The target is a PEP-CTERM protein-sorting domain-containing protein from Pseudomonadota.

Target sequence: MLKNFIAAALLLAATFTHNANAVAVDLELQLLADVSGSINNSEYALQLQGYSSAFRSDSVVDSILDGTIGSIAVQYIEWSSSNEQSVLVDWMLIDSEASALAFADSLDAVTRAFSSATAIGSAITFGADLFASNGFESNRQVMDISGDGARNDGENTITARDAALASGVDTINGITIGDESGLADYYQNNVLGGNNPFHIHASSFEDFSTGIELKLIREITTTTVPEPASLALLGMGLLGLGGLRRRK

Starting nanobody, numbered sequentially along its chain: EVQLLESGGGEVQPGGSLRLSCAASGFTLSDYFMSWYRQAPGKQREWVSTINRSGNTFYAESVKGRFTISRDNAKNTLYLQMSSLRAEDTAVYYCAKATLGERPNLIIILYYWGQGTLVTVKP

Backbone model:
């Protein structure tokens, strides 16, 4: 009885030591960037620069530091075909301006991993498996998927999404880029999932930097269920999006 | 009423410099992502540069190292400092204000556009 309880407790403690002795953060944020062949080298550079510049942004850094704990863990993955996923910047703690800049510098140093098909479902499955052993713990595991096209390879996207959510991922958000017909609806119906999911649509990669900064601020500051309009007003509310259009 | 009024265009020799201005009214410029775009004759409008609310800057590969986007919050004015100008920089340059269209679970990035100012780099 006592030996069996101690052995079970040690096994559970080893499991929880891997996760329960992990560094507590406000958010575990996984960035999954589409690098399929439809994305040319200039567009790839804009996408990567959009991510790195977002982590140099005072607004993003302040959002991180204003959290309850004041830190996040972040990982950057590039994906393309069904067997093409690569962690290019592994999980990093961001708890200061200096650590945010270090993550941005790491992003600036990556080399493009792939340029093939669009296997969104396979990317989701790959990424979901990386949360459990990352050395961090939080109440919010978020996958942030960028893409310029609907799935054309790999696992069924809905199946992969639903499995990721069942495995403990709290939210899957997206940013869609380009003029592919129905792309935004595809993400709404097949990719987004979990608690209060949302995505941003950018008509081109030139808009990616704008979109990803807004997206990150919203993901980072969502510690309760803030209204999307309230978050937009906080981050983009002074931008007068609705006010300017409504005033016309 | 939102207004974006570009100025500072003109003719310039290759290798020369120009500074474009975009006077904004009806909103606080520093609260928004602001961009420069350009459109050469017979071509589609192309992105040149963006400055975000925190002042971080982004550039098209074709202008990186030659152009600098900036703003003066006291004057509510966006700038594009252009140097080492080339014939392919000849275009109408537009100031653009990012705005958002919101639908349930979807945010769309849209733009308000200025009237444009012509930059001609002599061949």
């Amino acid at each position: 009885m006592l030996k069996n309880f101690i052995a079970a407790a040690l096994l559970l403690a080893a499991t929880f030591t891997h996760n329960a002795n992990a560094v507590a953060v406000d958010l575990e944020l996984q960035l999954l960037a589409d690098v399929s062949g439809s994305i040319n080298n200039s567009e790839y550079a804009l996408q990567l620069q959009g991510y790195s510049s977002a982590f140099r942004s005072d607004s993003v850094v302040d959002s991180i530091l204003d959290g309850t704990i004041g830190s996040i863990a972040v990982q950057y993955i590039e994906w393309s075909s069904s067997n093409e996923q690569s962690v290019l910047v592994d999980w990093m703690l961001i708890d200061s301006e200096a650590s945010a800049l270090a993550f941005a510098d790491s992003l600036d140093a990556v080399t493009r991993a792939f340029s093939s098909a669009t296997a969104i479902g396979s990317a989701i499955t790959f990424g979901a498996d990386l949360f459990a052993s990352n050395g961090f713990e939080s109440n919010r595991q978020v996958m942030d998927i960028s893409g310029d096209g609907a799935r054309n390879d790999g696992e069924n996207t809905i199946t992969a999404r639903d499995a990721a959510l069942a495995s403990g991922v709290d939210t899957i958000n997206g940013i869609t880029i380009g003029d592919e017909s129905g792309l935004a609806d595809y993400y709404q119906n097949n990719v987004l999932g979990g608690n209060n999911p949302f995505h941003i649509h950018a008509s081109s990669f030139e808009d990616f930097s704008t979109g990803i900064e807004l997206k990150l601020i919203r993901e980072i500051t969502t510690t309760t269920v803030p209204e999307p309009a309230s978050l937009a007003l906080l981050g983009m509310g002074l931008l007068g999006l609705g006010g300017l259009r409504r005033r016309k | 009423e939102v207004q974006l009024l570009e100025s500072g265009g003109g003719e310039v020799q290759p290798g020369g410099s120009l500074r474009l201005s975009c006077a904004a009214s009806g909103f606080t410029l520093s609260d928004y992502f602001m961009s420069w775009y350009r459109q050469a004759p017979g071509k589609q409008r192309e992105w040149v540069s963006t400055i975000n609310r925190s002042g971080n800057t982004f550039y098209a590969e074709s202008v990186k190292g030659r152009f600098t986007i900036s703003r003066d919050n006291a004057k509510n004015t966006l700038y594009l400092q252009m140097s080492s100008l080339r014939a392919e920089d000849t275009a109408v340059y537009y100031c653009a204000k990012a705005t958002l269209g919101e639908r349930p679970n979807l945010i769309i990035i849209l733009y308000y556009w200025g009237q444009g100012t012509l930059v001609t780099v002599k061949p």

All structures and binding changes here come from a computational model judging predicted interfaces, and none is measured.

## A98W

Would one expect the A98W candidate to bind less well than the starting design? Yes, weaker binding is predicted, so alanine stays. In the binder's CDR3 loop, A98 only grazes target T210, and with tryptophan the binder cannot be placed reliably. The large ring may simply lack room.

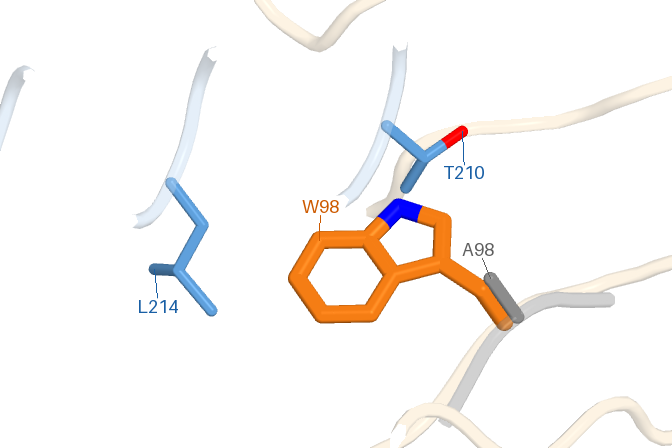
A98W near target T210 and L214, with the old side chain gray, the new one orange and target residues blue. Dashes in these pictures mark polar contacts in a single prediction; some don't hold up in repeat predictions, and the text doesn't count them.

## N56I and E102V

What do N56I and E102V together do to binding? They greatly enhance predicted binding, and both are carried forward. In CDR2, N56 hydrogen-bonds to the backbone of target S53, whereas I56 rests against target S53 and R56, perhaps exploiting their nonpolar carbons. Position 102 in CDR3 has no lasting target contact with either side chain. The binder also shifts, losing the hydrogen bond from its P104 backbone to target Q188. Neither substitution can take the credit alone.

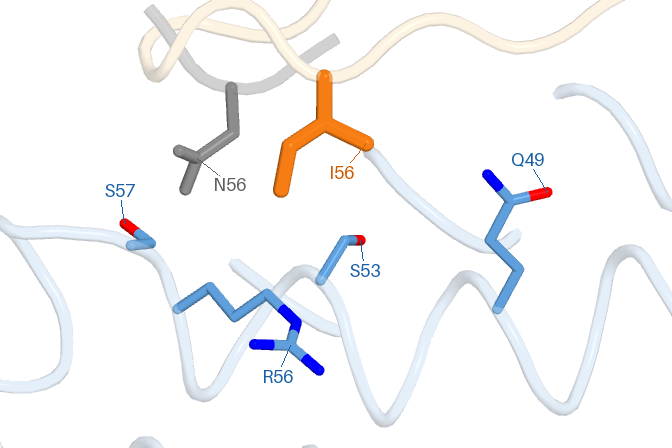
N56I with target Q49, S53, R56 and S57.

## Y111G

Does the Y111G candidate gain or lose affinity? It loses a great deal of predicted affinity against the best design so far and is set aside. Y111 in CDR3 lies against target D207 and hydrogen-bonds to it. The glycine variant has no dependable modelled position, plausibly because it removes that anchor and loosens the loop.

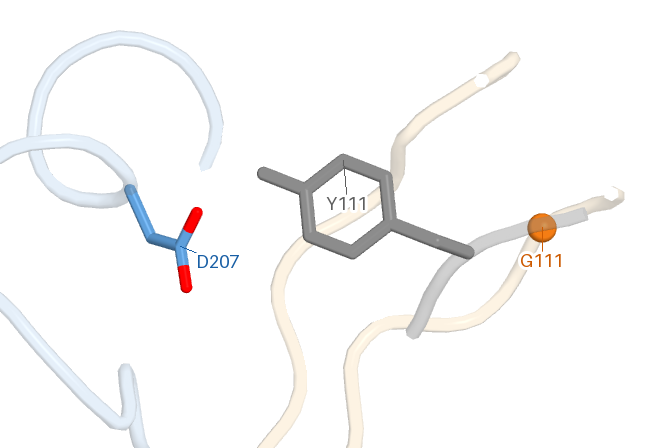
Y111G laid onto the earlier design's pose, beside target D207.

## T99S

What happens to binding with T99S? It is predicted to go down, so threonine stays. Neither residue at this CDR3 position holds a contact with the target. Elsewhere, binder S54 gains hydrogen bonds to target S57 and the D58 backbone, while binder I109 loses touch with target G211. These mixed changes do not clearly explain the decline.

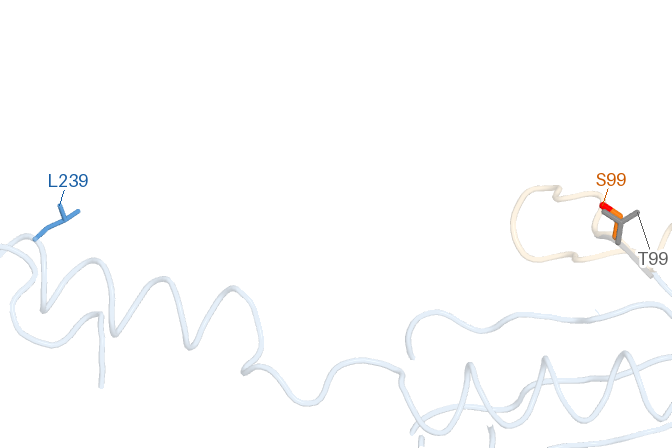
T99S with target L239.

## A98V and N105T

Does a candidate with A98V and N105T bind more tightly or more loosely than the best design so far? Neither; it is predicted to bind about as well, and the pair is not kept. Within CDR3, V98 presses against target T210, which alanine only brushes. T105 preserves the backbone pairing with target H199 and adds a hydrogen bond to target Q188. The binder shifts, and the added contacts bring no net benefit.

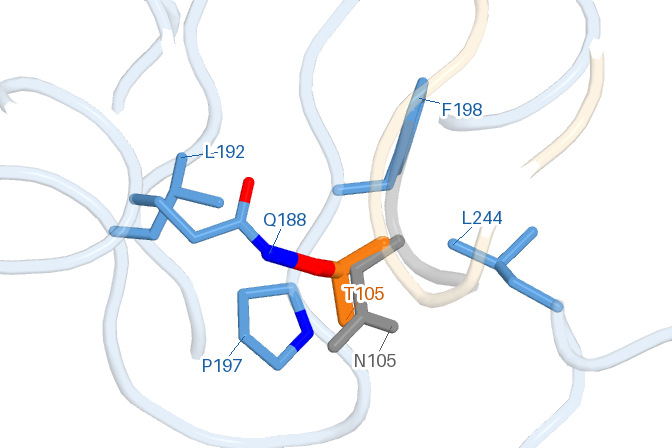
N105T with target Q188, L192, P197, F198 and L244.

## Y111H

Would one anticipate weaker binding from Y111H? No, better binding is predicted, and this becomes the best design so far. Histidine keeps the hydrogen bond to target D207 without tyrosine's packing, and binder I107 gains contact with target L214. A smaller hydrogen-bond donor may satisfy the aspartate while letting CDR3 settle more snugly.

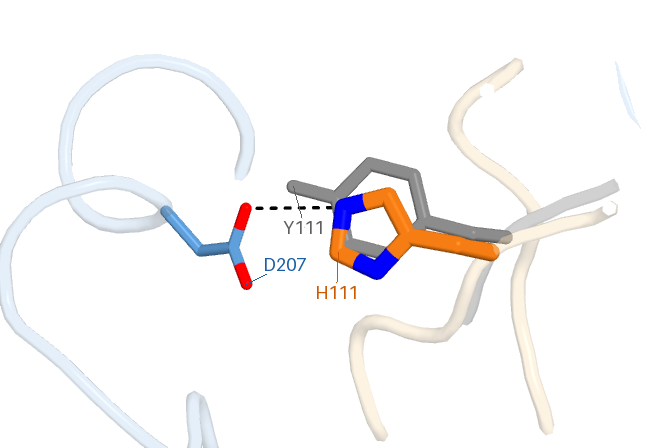
Y111H beside target D207.

## F58R and K97N

How do F58R and K97N affect binding? Together they severely impair predicted binding, and both are dropped. F58 in CDR2 sits against target Q49 and S209, while K97 in CDR3 makes no consistent target contact. The variant's placement is too uncertain to reveal new contacts. Trading a flat ring for a flexible charged chain could be costly, but so could disturbing the base of CDR3.

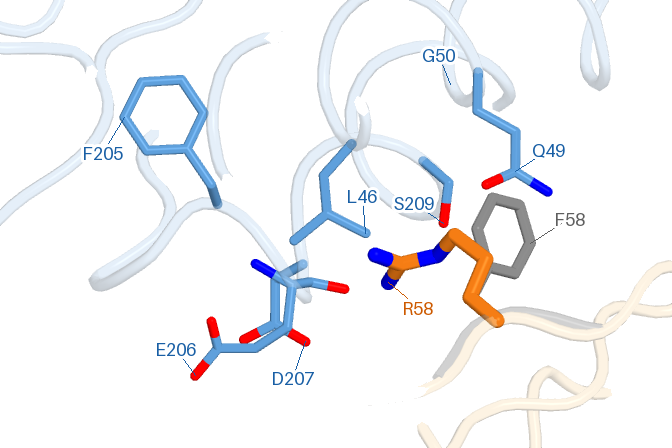
F58R laid onto the earlier design's pose, with target L46, Q49, G50, F205, E206, D207 and S209.

## D31V

Is affinity gained or lost with D31V? Neither; predicted affinity is about the same, and aspartate stays. D31 in CDR1 just reaches target L239, while valine finds no regular partner. As the binder shifts, its I108 meets target H201 and its Y32 leaves target L239. Position 31 appears peripheral.

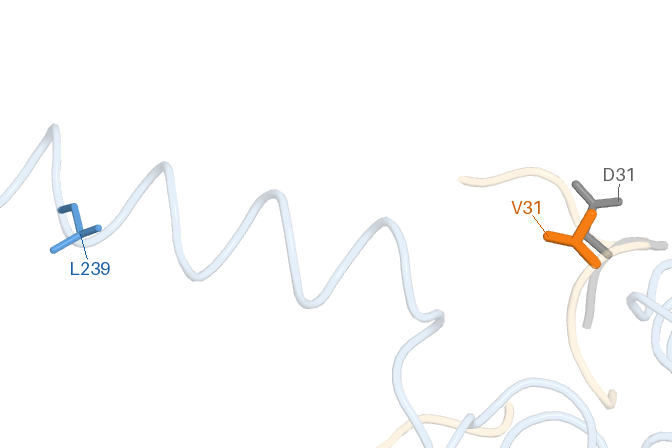
D31V with target L239.

## F58V

What becomes of binding in the F58V candidate? It is expected to fall, so phenylalanine stays. Where the ring nestles against target Q49 and S209, valine only skims target L46 and Q49. The binder moves, and its Y32 loses contact with target L239. Valine is probably too short to cover this patch.

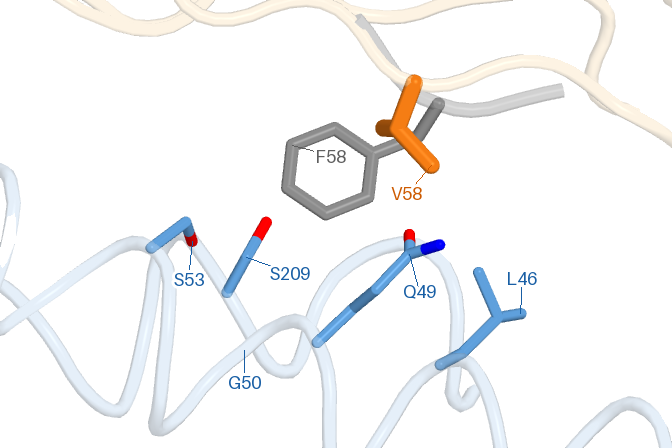
F58V with target L46, Q49, G50, S53 and S209.

## F33L and N105T

Do F33L and N105T make the binder hold more tightly or more loosely? Far more loosely, by prediction, and neither is kept. F33 in CDR1 spans target S209, T210 and E213, but leucine reaches only T210. T105 again keeps the backbone bond to target H199 and adds a hydrogen bond to Q188, while binder I109 parts from target G211. The lost ring is a plausible cause, though this pair cannot separate the two effects.

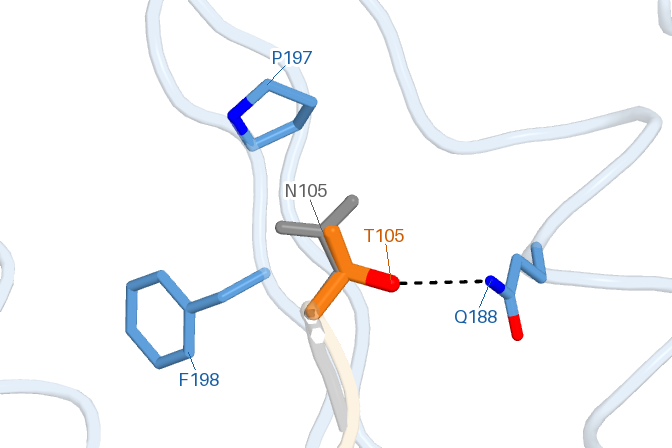
N105T with target Q188, P197 and F198.

## F33I

Would one expect F33I to bind less well than the best design so far? Yes, much weaker binding is predicted, and it is set aside. Isoleucine keeps the contact with target T210 but gives up S209 and E213, and the binder shifts. This single substitution suggests that hydrophobicity cannot replace a broad ring lying along the target helix.

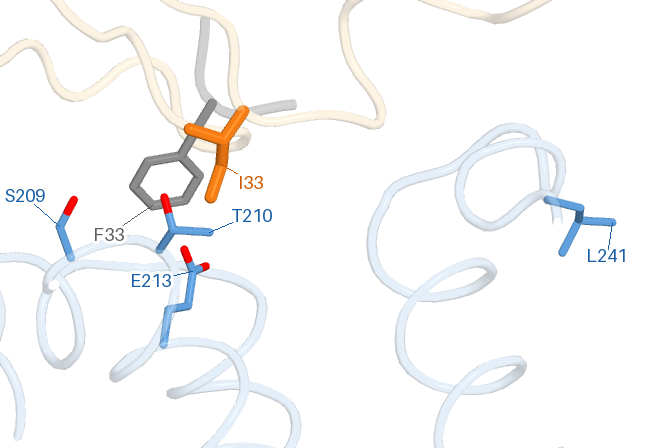
F33I with target S209, T210, E213 and L241.

## F33Y

What does F33Y do to binding? It leaves predicted binding essentially unchanged and is not adopted. Tyrosine covers target S209, T210 and E213 as phenylalanine does, adding hydrogen bonds to E213 and the S209 backbone. Meanwhile, binder Y32 loses target L239. The ring seems to be what matters, with the hydroxyl offering no net advantage.

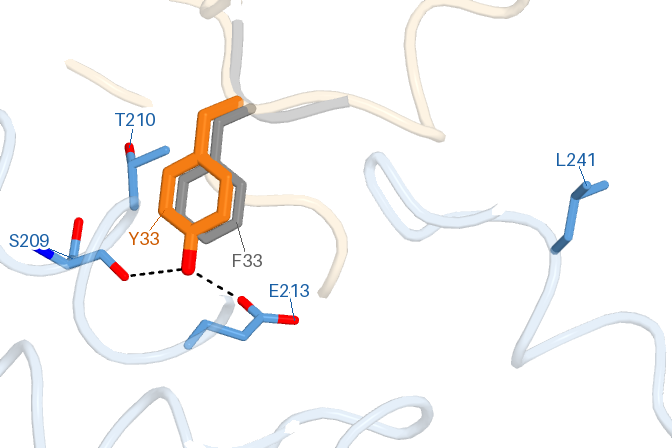
F33Y with target S209, T210, E213 and L241.

## F33R

Does the F33R candidate gain or lose affinity? Its predicted affinity drops sharply, so phenylalanine remains. Arginine touches and hydrogen-bonds to target S209 and T210, and replaces the packing against E213 with a salt bridge. Binder I107 also loses target L214. The polar bonds may fail to repay the cost of stripping water from a flexible charged chain and giving up the ring.

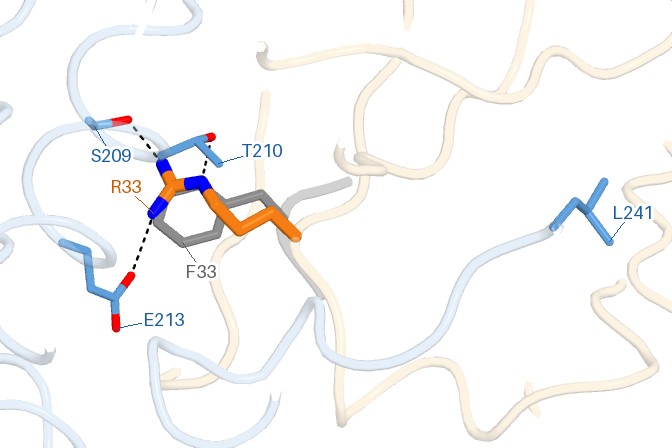
F33R with target S209, T210, E213 and L241.

## L100I and N105I

What happens to binding when L100I and N105I are combined? It is predicted to fall steeply, and both are discarded. In CDR3, L100 leans on target L214, whereas I100 meets target L238 and L239 instead. I105 retains the backbone bond to target H199 and adds contact with Q188. Binder I107 also lets go of target L214, so uncovering that hydrophobic residue may be the cost, although neither substitution is tested alone.

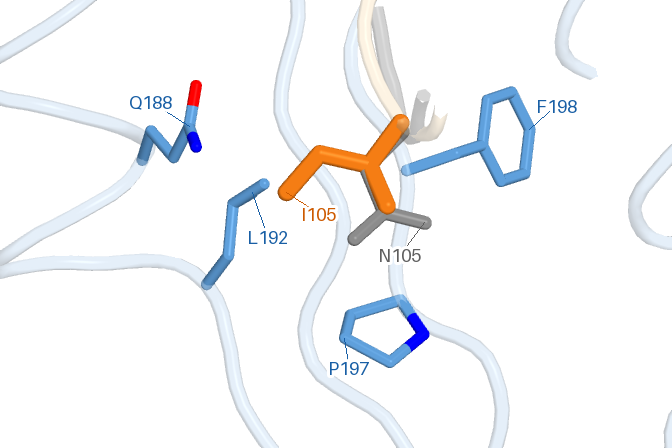
N105I with target Q188, L192, P197 and F198.

## S54Q

Does S54Q bind more tightly or more loosely than the best design so far? Neither; comparable binding is predicted, and serine stays. S54 in CDR2 lightly brushes target R56, S57 and D58. Glutamine hydrogen-bonds to both the backbone and side chain of D58, while binder Y32 loses target L239. The new bonds may do little more than replace bonds to water.

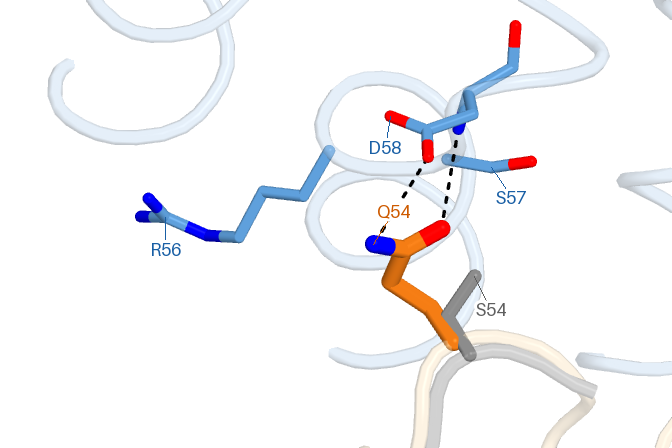
S54Q with target R56, S57 and D58.

## What the target wants from a binder

The best design overall carries N56I, E102V and Y111H. It is predicted to bind far better than the start, and its interface is modelled with confidence.

Final sequence: EVQLLESGGGEVQPGGSLRLSCAASGFTLSDYFMSWYRQAPGKQREWVSTINRSGITFYAESVKGRFTISRDNAKNTLYLQMSSLRAEDTAVYYCAKATLGVRPNLIIILHYWGQGTLVTVKP

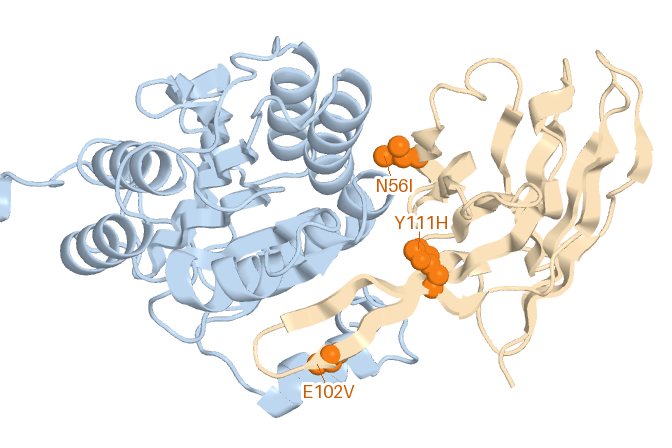
The whole final complex, with the target pale blue, the binder pale orange and the side chains changed by N56I, E102V and Y111H as orange spheres.

The predictions favor a CDR3 that pairs its backbone with a target strand, joining binder N105, I107 and I109 to target H199 and H201. Hydrophobic side chains accompany this pairing, with binder L100 and I107 covering target L214, and binder I107 and I109 covering target I200. Binder position 111 does best with a hydrogen-bond partner for target D207, histidine ranking above tyrosine.

They also favor aromatic rings against the target helices: phenylalanine or tyrosine at binder position 33, and phenylalanine at 58. Binder I56 and V102 are favored as a pair, though only I56 consistently touches the target. In the final model, binder W47 also rests on target L46 and E206, and binder R53 forms a salt bridge with target E213, but neither position is varied here.

The predictions argue against aliphatic or charged replacements at binder position 33, valine at 58, tryptophan at 98, serine at 99, glycine at 111, and changes that uncover target L214. Extra hydrogen bonds alone bring no dependable gain in predicted binding, particularly when they come at the expense of ring packing.